An acidic protein surface with exposed hydrocarbon poses two chemical problems at once: a binder must cover the nonpolar side chains while accommodating the carboxylates beside them. The acyl carrier protein from Paenibacillaceae offers such a site, mostly helical and flanked by loops. The binder here is an antibody Fv, altered by swaps that a script chooses. All structures and binding outcomes described here come from computation, not measurement.

Target sequence: MPEQWSKEQIEEKVKQLVHEQLRVEPADIRDDADFVDDYGADSLDLTELVISLEDEFSVRVPESEMKRLNSVGAVVGFLAEQQSK

Starting antibody: VH: QVQLVQSGAEVKKPGASVKVSCRASGYISDFRAISWVRQAPGQGLEWMGWINPVDGTTDYSQKLQGRVTMTTDTSTNTVYMELRTLQSDDTAVYYCARGLVLIDGVILGHGMDVWGQGTTVTVSS VL: DVVMTQSPLSLPVTLGQPASISCRSSQSLLYSNGRYLLNWFQQGPGQSPRRLIYKASDRASGVPDRFSGSGSGTDFTLKISRVEAEDVGVYYCMQSLQLPLTFGGGTKVEIK

Folding the sequences together gives this model.
């Protein structure tokens, strides 16, 4: 990923996708909220979110990472790691 | 933008086999499946089966079970559909289309957002 | 298998006028998240299908807002608010709730 996204830019885009894909109001989006427990996401919602993340950030999300990508904060952290590789 | 590029048209005799390729531009996500759909001349769309391009898992329509095999070559981002024992009513345009694999491993045809250009297979004596 | 029935089979329309296509499934398409797994595709002459609508009412990327999907349970509708010349072709509904994936028989939209 040759782009130089700041952490703030990553977070803004992730929150936009969470708002759009999980239908969560922006005011309710918190870094530590669990997509399943707090926002009621099911496996279809999560799968659609993940493919949107892959497309938007031009990254691959391995299936093995899905368990820990359960919040905005976790997703932003993962994407920031991919950028430094 | 992902594209699916299929192999060229084929003319076959009854009893022969055909193998159609479908190559994705770029890598194939762990969360994508490839479906094959065919369309006989002047007819509608018929789902044939799907393949998970990462692990090779397949499921085929009951109508075609025993005649169809789908395989994957991850080194080239290509899936293949082979249809054996061809008859004249297998004459059709064959499409590949990208679908979804859910996080829990259940394959849904939801998504079908990218389609290949189609491969015409003609079976005539 | 889930049987998908479309009507009408042929739909001649005048440019700028609305069009409506019906699709009925032999069983509910309700998924556990409260959404209906019903898709609409358009196939222009000599072209591959292209997705218009998924989850009954969500427009695919790049699809003009003159296309809308609605419905619930077993009854679904695709509407074109103002038909344009590029809208000709055959429209298919497809259920994606269970395998085998099944399509409606198609509706041919043509300019009269």
């Amino acid at each position: 990923m040759p782009e130089q996204w700041s952490k703030e830019q990553i977070e803004e885009k992730v929150k936009q996708l969470v708002h759009e894909q999980l239908r969560v109001e922006p005011a309710d989006i918190r870094d530590d909220a669990d997509f399943v427990d707090d926002y009621g996401a099911d496996s279809l919602d999560l799968t659609e979110l993940v493919i949107s993340l892959e497309d938007e950030f031009s990254v691959r999300v391995p299936e093995s990472e899905m368990k820990r990508l359960n919040s905005v904060g976790a997703v932003v952290g993962f994407l920031a790691e991919q950028q430094s590789k | 933008q992902v594209q699916l590029v299929q192999s060229g048209a084929e003319v076959k005799k009854p009893g022969a086999s055909v193998k159609v390729s479908c190559r994705a531009s770029g890598y194939i996500s762990d969360f994508r499946a490839i479906s094959w759909v065919r369309q006989a001349p002047g007819q509608g769309l018929e789902w044939m089966g799907w393949i998970n391009p990462v692990d090779g898992t397949t499921d085929y329509s009951q109508k075609l079970q025993g005649r169809v095999t789908m395989t994957t070559d991850t080194s080239t981002n290509t899936v293949y559909m082979e249809l054996r024992t061809l008859q004249s009513d297998d004459t059709a345009v064959y499409y590949c289309a990208r679908g979804l694999v859910l996080i829990d491993g259940v394959i849904l045809g939801h998504g079908m957002d990218v389609w290949g250009q189609g491969t015409t297979v003609t079976v005539s004596s | 298998d889930v049987v998908m029935t479309q009507s009408p089979l042929s739909l001649p329309v005048t440019l700028g006028q609305p069009a409506s296509i019906s699709c009925r499934s032999s069983q509910s398409l309700l998924y556990s998240n409260g959404r209906y797994l019903l898709n609409w595709f358009q196939q222009g002459p000599g072209q591959s299908p292209r997705r218009l609508i998924y989850k009954a009412s969500d427009r695919a990327s790049g699809v003009p807002d003159r296309f809308s999907g609605s419905g619930s349970g077993t009854d679904f509708t695709l509407k074109i608010s103002r038909v344009e010349a590029e809208d000709v072709g055959v429209y298919y509904c497809m259920q994606s709730l269970q395998l085998p994936l099944t399509f409606g028989g198609g509706t041919k939209v043509e300019i009269k």

Numbering is sequential along each chain, without an antibody numbering scheme. Antibody residues are marked heavy-chain or light-chain, and their contact partners belong to the target. Each trial is compared with the parent, the best design up to that point.

The first trial is light-chain Asn33→Arg, in CDR-L1, where asparagine only grazes target Asp42, Leu44 and Asp45. The modelled interface improves, and this variant becomes the parent. Arginine forms salt bridges with both aspartates and a hydrogen bond to the Gly40 backbone, while light-chain Arg35 also gains bridges to the pair. Charge pairing may help, though the new side chain's size or its effect on the loop could matter instead.

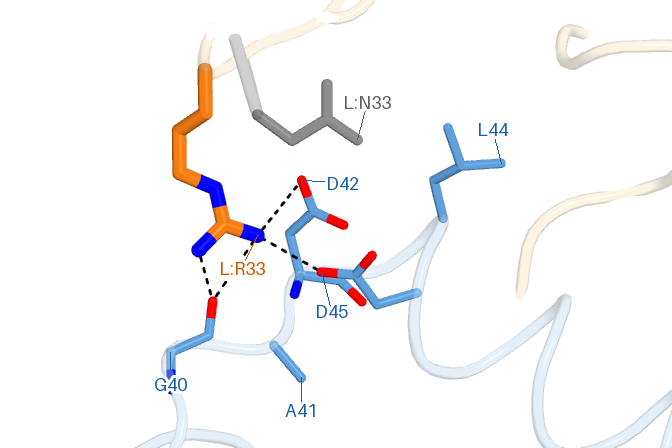
Light-chain Asn33→Arg near target Gly40, Asp42, Leu44 and Asp45, with the old side chain gray, the new one orange and target residues blue. Each close-up shows one of several predicted models, with close polar atoms joined by dashes; the description keeps to bonds found in a majority of the models.

Light-chain Arg33→Leu removes the group that bonds to target Gly40, Asp42 and Asp45. The prediction is essentially unchanged, and arginine stays. Leucine merely brushes Arg23, so the salt bridges from this position appear dispensable.

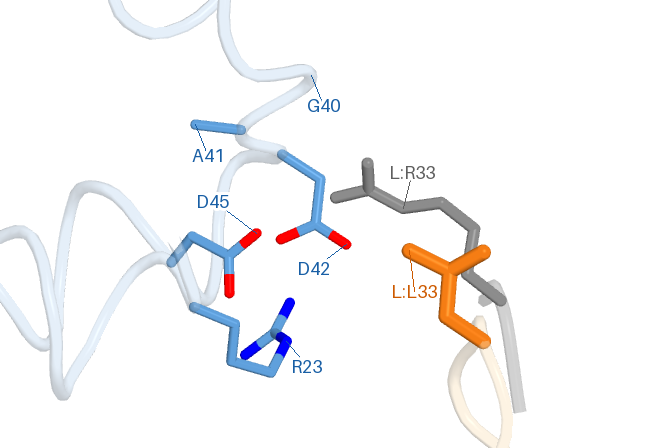
Light-chain Arg33→Leu near target Arg23, Gly40, Asp42 and Asp45.

Also in CDR-L1, light-chain Leu37→Ser replaces a residue in marginal contact with target Leu44. The modelled interface deteriorates sharply, and no reliable pose emerges. So slight a contact cannot explain this; the leucine's nonpolar bulk may support the surrounding loops.

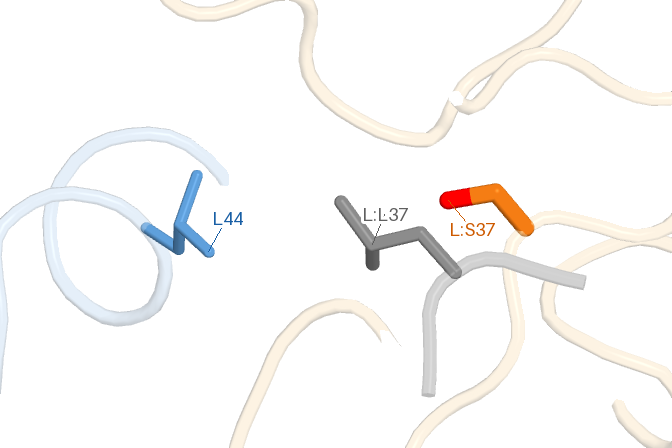
Light-chain Leu37→Ser beside target Leu44.

Light-chain Arg33→Ile puts a branched hydrocarbon in place of the links to target Gly40, Asp42 and Asp45. It comes out level with the parent in the prediction and is not adopted. Isoleucine makes no lasting contact, and light-chain Lys55 stops packing against Glu48. Since two uncharged residues match arginine, the earlier gain may owe more to replacing asparagine than to adding charge.

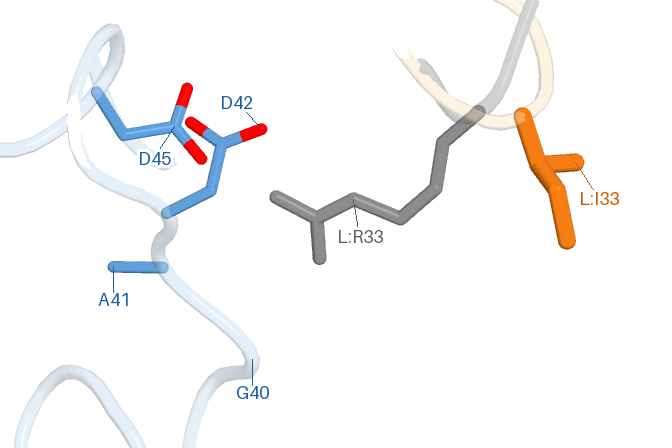
Light-chain Arg33→Ile near target Gly40, Asp42 and Asp45.

In CDR-H1, heavy-chain Phe31→Glu exchanges a ring that rests against target Val50, Glu63 and Met66. The modelled interaction gets much weaker, and the antibody cannot be placed with confidence. A carboxylate here probably sacrifices nonpolar packing and is costly to bury near Glu63.

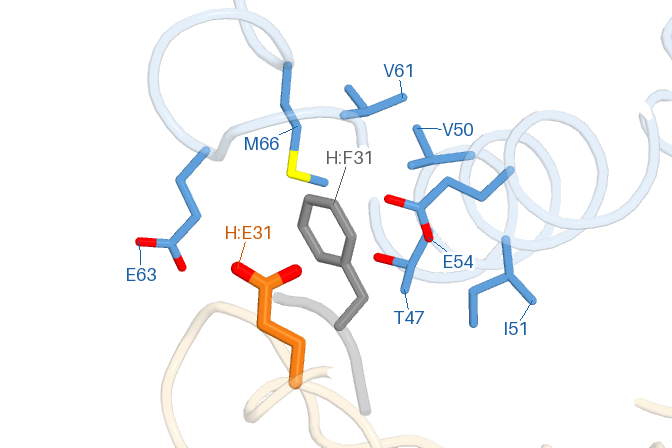
Heavy-chain Phe31→Glu among target Val50, Val61, Glu63 and Met66.

Heavy-chain Leu102→Ala shortens a CDR-H3 side chain lying against target Leu44 and Thr47. The modelled interface holds steady, and the parent stands. Alanine hardly reaches Thr47, while heavy-chain Tyr27 gains a hydrogen bond to the Ser58 backbone. The leucine's packing seems to contribute little.

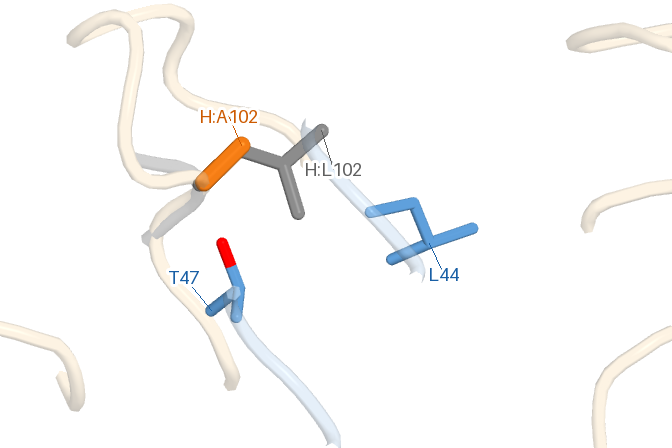
Heavy-chain Leu102→Ala beside target Leu44 and Thr47.

Light-chain Arg35→Gly deletes a CDR-L1 side chain that pairs with target Asp42 and Asp45 but also approaches the positive Arg23. This variant comes out behind in the prediction. Glycine has no stable contact; light-chain Arg33 also loses its bridge to Asp42, and light-chain Lys55 its packing on Glu48. Lost charge pairing and a more flexible loop are both plausible causes.

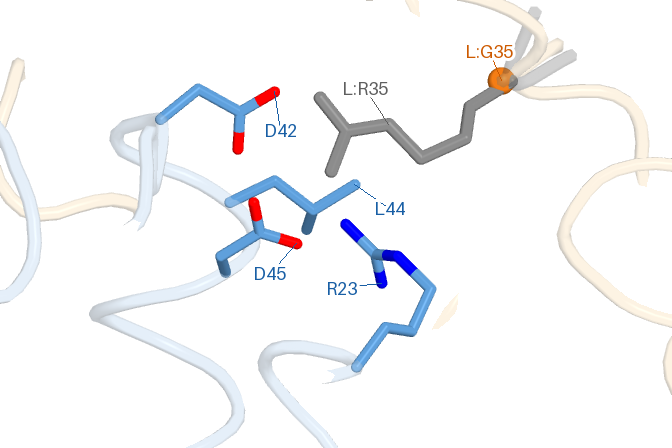
Light-chain Arg35→Gly near target Arg23, Asp42, Leu44 and Asp45.

Heavy-chain Leu102→Asp brings a charge to the position that covers target Leu44 and Thr47. The modelled interaction is about as strong as before, so leucine remains. Aspartate hydrogen-bonds to Ser43, and light-chain Tyr31 gains a bond to the Leu44 backbone. Tolerance of both alanine and aspartate suggests a partly exposed position.

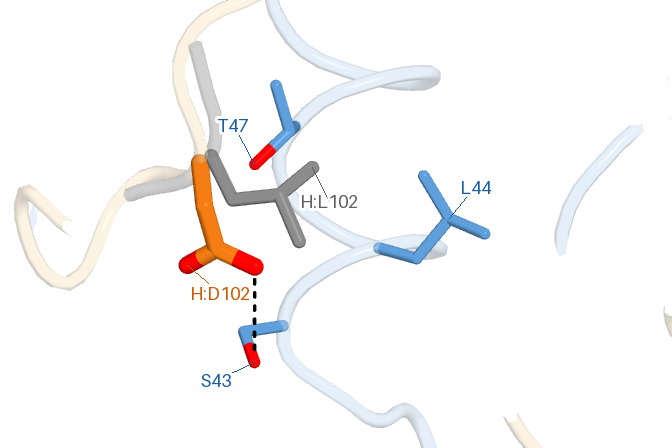
Heavy-chain Leu102→Asp near target Ser43, Leu44 and Thr47.

Further along CDR-H3, heavy-chain His110→Thr replaces a hydrogen-bond partner of target Glu48. The prediction scarcely moves, and the swap is set aside. Threonine holds no persistent contact, and light-chain Arg33 loses its bridge to Asp42. Neither interaction seems essential, perhaps because water can satisfy these surface groups.

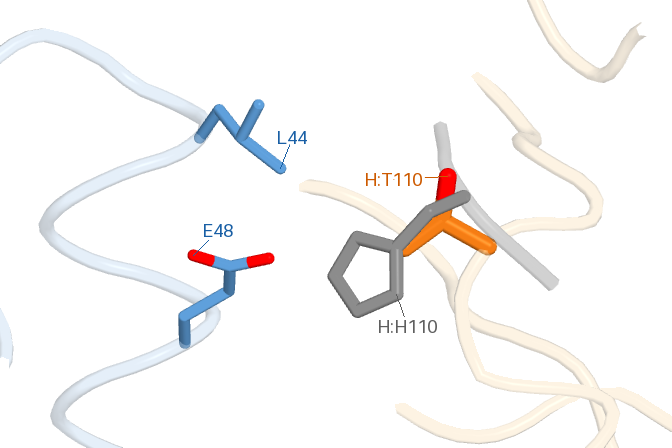
Heavy-chain His110→Thr near target Leu44 and Glu48.

Light-chain Tyr31→Ser removes the CDR-L1 ring that leans on target Leu44. The variant falls far behind in the prediction, with no dependable pose. Serine keeps a hydroxyl but is presumably too small to cover the leucine.

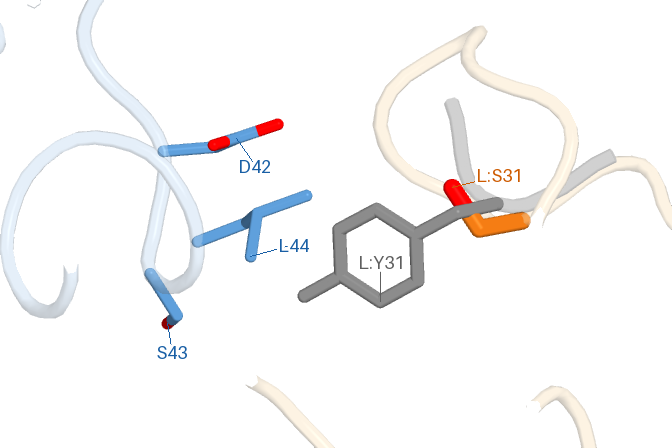
Light-chain Tyr31→Ser, laid onto the parent's pose, near target Asp42, Ser43 and Leu44.

Heavy-chain Asp30→Gln neutralizes a CDR-H1 residue that forms a salt bridge with target Arg60 and a hydrogen bond to the Glu63 backbone. The modelled interface is no better or worse, and aspartate is retained. Glutamine bonds to the Val61 backbone instead, while heavy-chain Phe31 loses contact with Glu63. A neutral polar group apparently serves equally well.

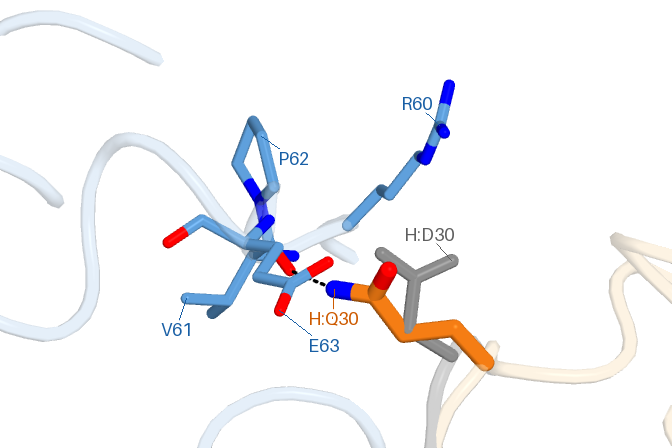
Heavy-chain Asp30→Gln near target Arg60, Val61 and Glu63.

Heavy-chain Tyr27→Arg changes a CDR-H1 residue that packs against target Val59 and Arg60 and hydrogen-bonds to the Val59 backbone. The modelled interaction gets weaker. The new arginine finds no steady partner. Heavy-chain Arg32 gains a bridge to Glu54, but heavy-chain Ser29 loses its bond there and heavy-chain Phe31 leaves Glu63. Losing the ring and placing a positive charge near Arg60 may both contribute.

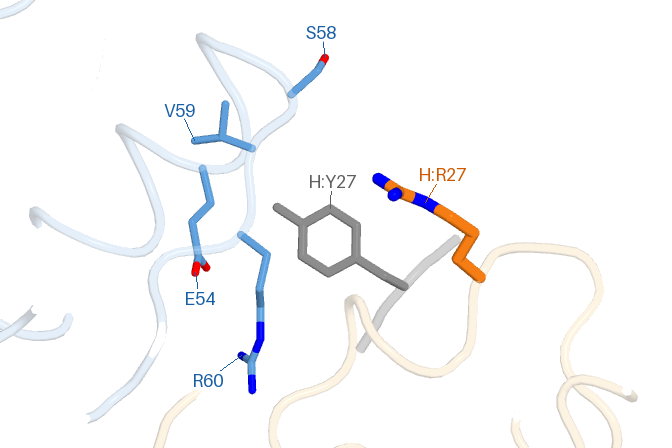
Heavy-chain Tyr27→Arg near target Glu54, Ser58, Val59 and Arg60.

In the same loop, heavy-chain Arg32→Tyr alters a residue that lies against target Ile51 and, in the starting design, also pairs with Asp55. The variant comes out ahead in the prediction and becomes the parent. Tyrosine likewise packs on Ile51, so the contacts alone do not explain the gain. A rigid, neutral ring may cover isoleucine better than a flexible, charged chain does.

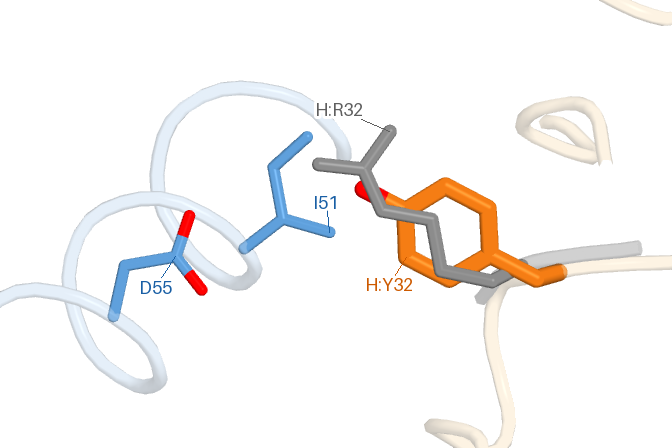
Heavy-chain Arg32→Tyr beside target Ile51 and Asp55.

Light-chain Tyr31→Glu substitutes an acid for the ring on target Leu44. The modelled interface deteriorates severely. Glutamate sits near the like-charged Asp42, and light-chain Ser32 loses its hydrogen bond to that residue. New packing elsewhere, including heavy-chain Phe31 on Thr47 and heavy-chain Ile103 on Ser43, does not compensate. Repulsion may add to the cost, but serine also fares badly here, which points to the missing ring as the shared cause.

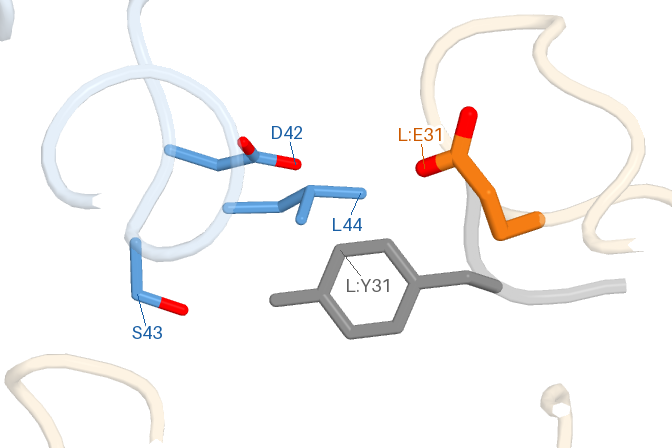
Light-chain Tyr31→Glu near target Asp42, Ser43 and Leu44.

In CDR-L2, light-chain Lys55→Pro replaces a side chain that both packs against target Glu48 and forms a salt bridge with it. A weaker modelled interaction results. Proline makes no consistent contact, and light-chain Arg33 loses its bridge to Asp42 while moving away from Arg23. The lost charge pair probably matters, although proline could also distort the loop.

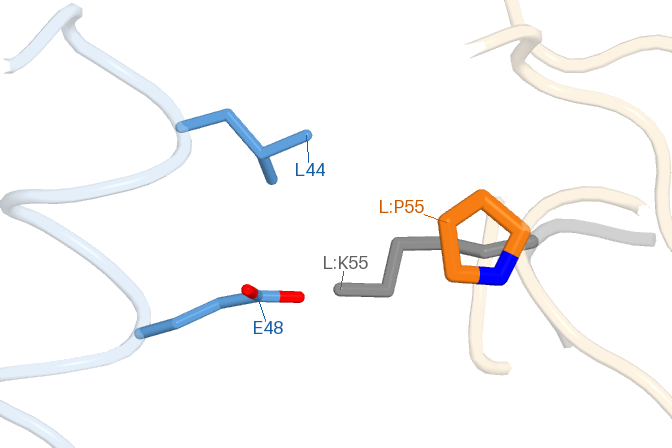
Light-chain Lys55→Pro near target Leu44 and Glu48.

Light-chain Leu37→Phe enlarges the residue that just reaches target Leu44. The prediction shows a tie, and leucine stays. Phenylalanine packs properly against Leu44, yet to no evident advantage. Taken with the serine result, this suggests that nonpolar bulk matters more here than direct contact.

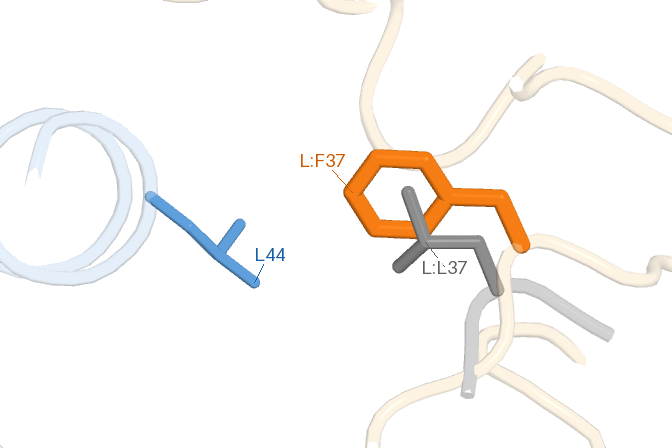
Light-chain Leu37→Phe beside target Leu44.

Heavy-chain Tyr27→Phe removes the hydroxyl from a ring that, in the current parent, rests on target Arg60. The modelled interface improves, and the swap is kept. Phenylalanine packs against Glu54 and Val59 as well as Arg60. Without a hydroxyl to satisfy, the ring may settle more closely, and the arginine result also fits a preference for an uncharged aromatic.

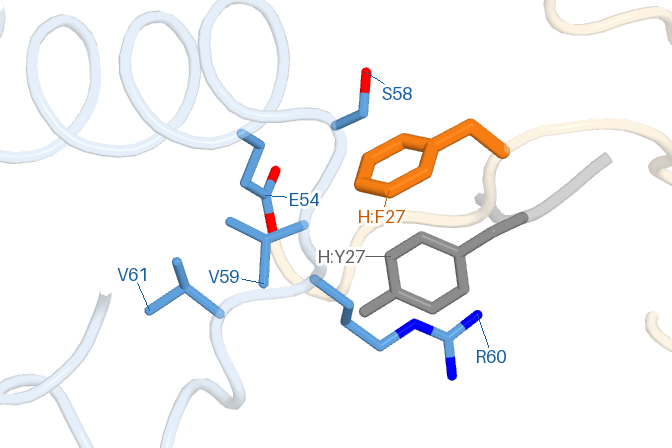
Heavy-chain Tyr27→Phe near target Glu54, Val59, Arg60 and Val61.

The best design overall carries heavy-chain Tyr27→Phe/Arg32→Tyr and light-chain Asn33→Arg. It comes out far ahead of the starting antibody in the prediction, with a confidently modelled interface.

Final antibody: VH: QVQLVQSGAEVKKPGASVKVSCRASGFISDFYAISWVRQAPGQGLEWMGWINPVDGTTDYSQKLQGRVTMTTDTSTNTVYMELRTLQSDDTAVYYCARGLVLIDGVILGHGMDVWGQGTTVTVSS VL: DVVMTQSPLSLPVTLGQPASISCRSSQSLLYSRGRYLLNWFQQGPGQSPRRLIYKASDRASGVPDRFSGSGSGTDFTLKISRVEAEDVGVYYCMQSLQLPLTFGGGTKVEIK

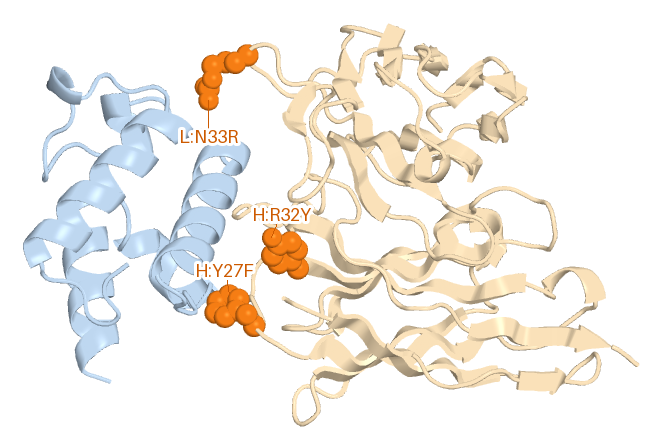
The whole final complex, with the target pale blue, the antibody pale orange and the side chains that differ from the start as orange spheres.

For this target, the predictions favor aromatic cover over the exposed hydrocarbon. Heavy-chain Phe31 against target Val50, Val61 and Met66, and light-chain Tyr31 against Leu44, appear to anchor the interface. Phenylalanine is preferred at heavy-chain 27, beside Val59 and Arg60, and tyrosine at heavy-chain 32, on Ile51. Light-chain 37 calls for a bulky nonpolar residue. Heavy-chain Leu100 and Ile103 also pack around Thr47, but their importance is untested.

Among the charges, the predictions favor keeping light-chain Arg35 opposite target Asp42 and Asp45, and light-chain Lys55 opposite Glu48. Light-chain 33 does as well with leucine or isoleucine as with arginine, and heavy-chain 30, 102 and 110 tolerate the swaps tried, so a visible contact need not be an important one. The changes to avoid are an acid at position 31 of either chain, serine at light-chain 31 or 37, arginine at heavy-chain 27, and glycine or proline in place of the basic residues at light-chain 35 and 55, respectively.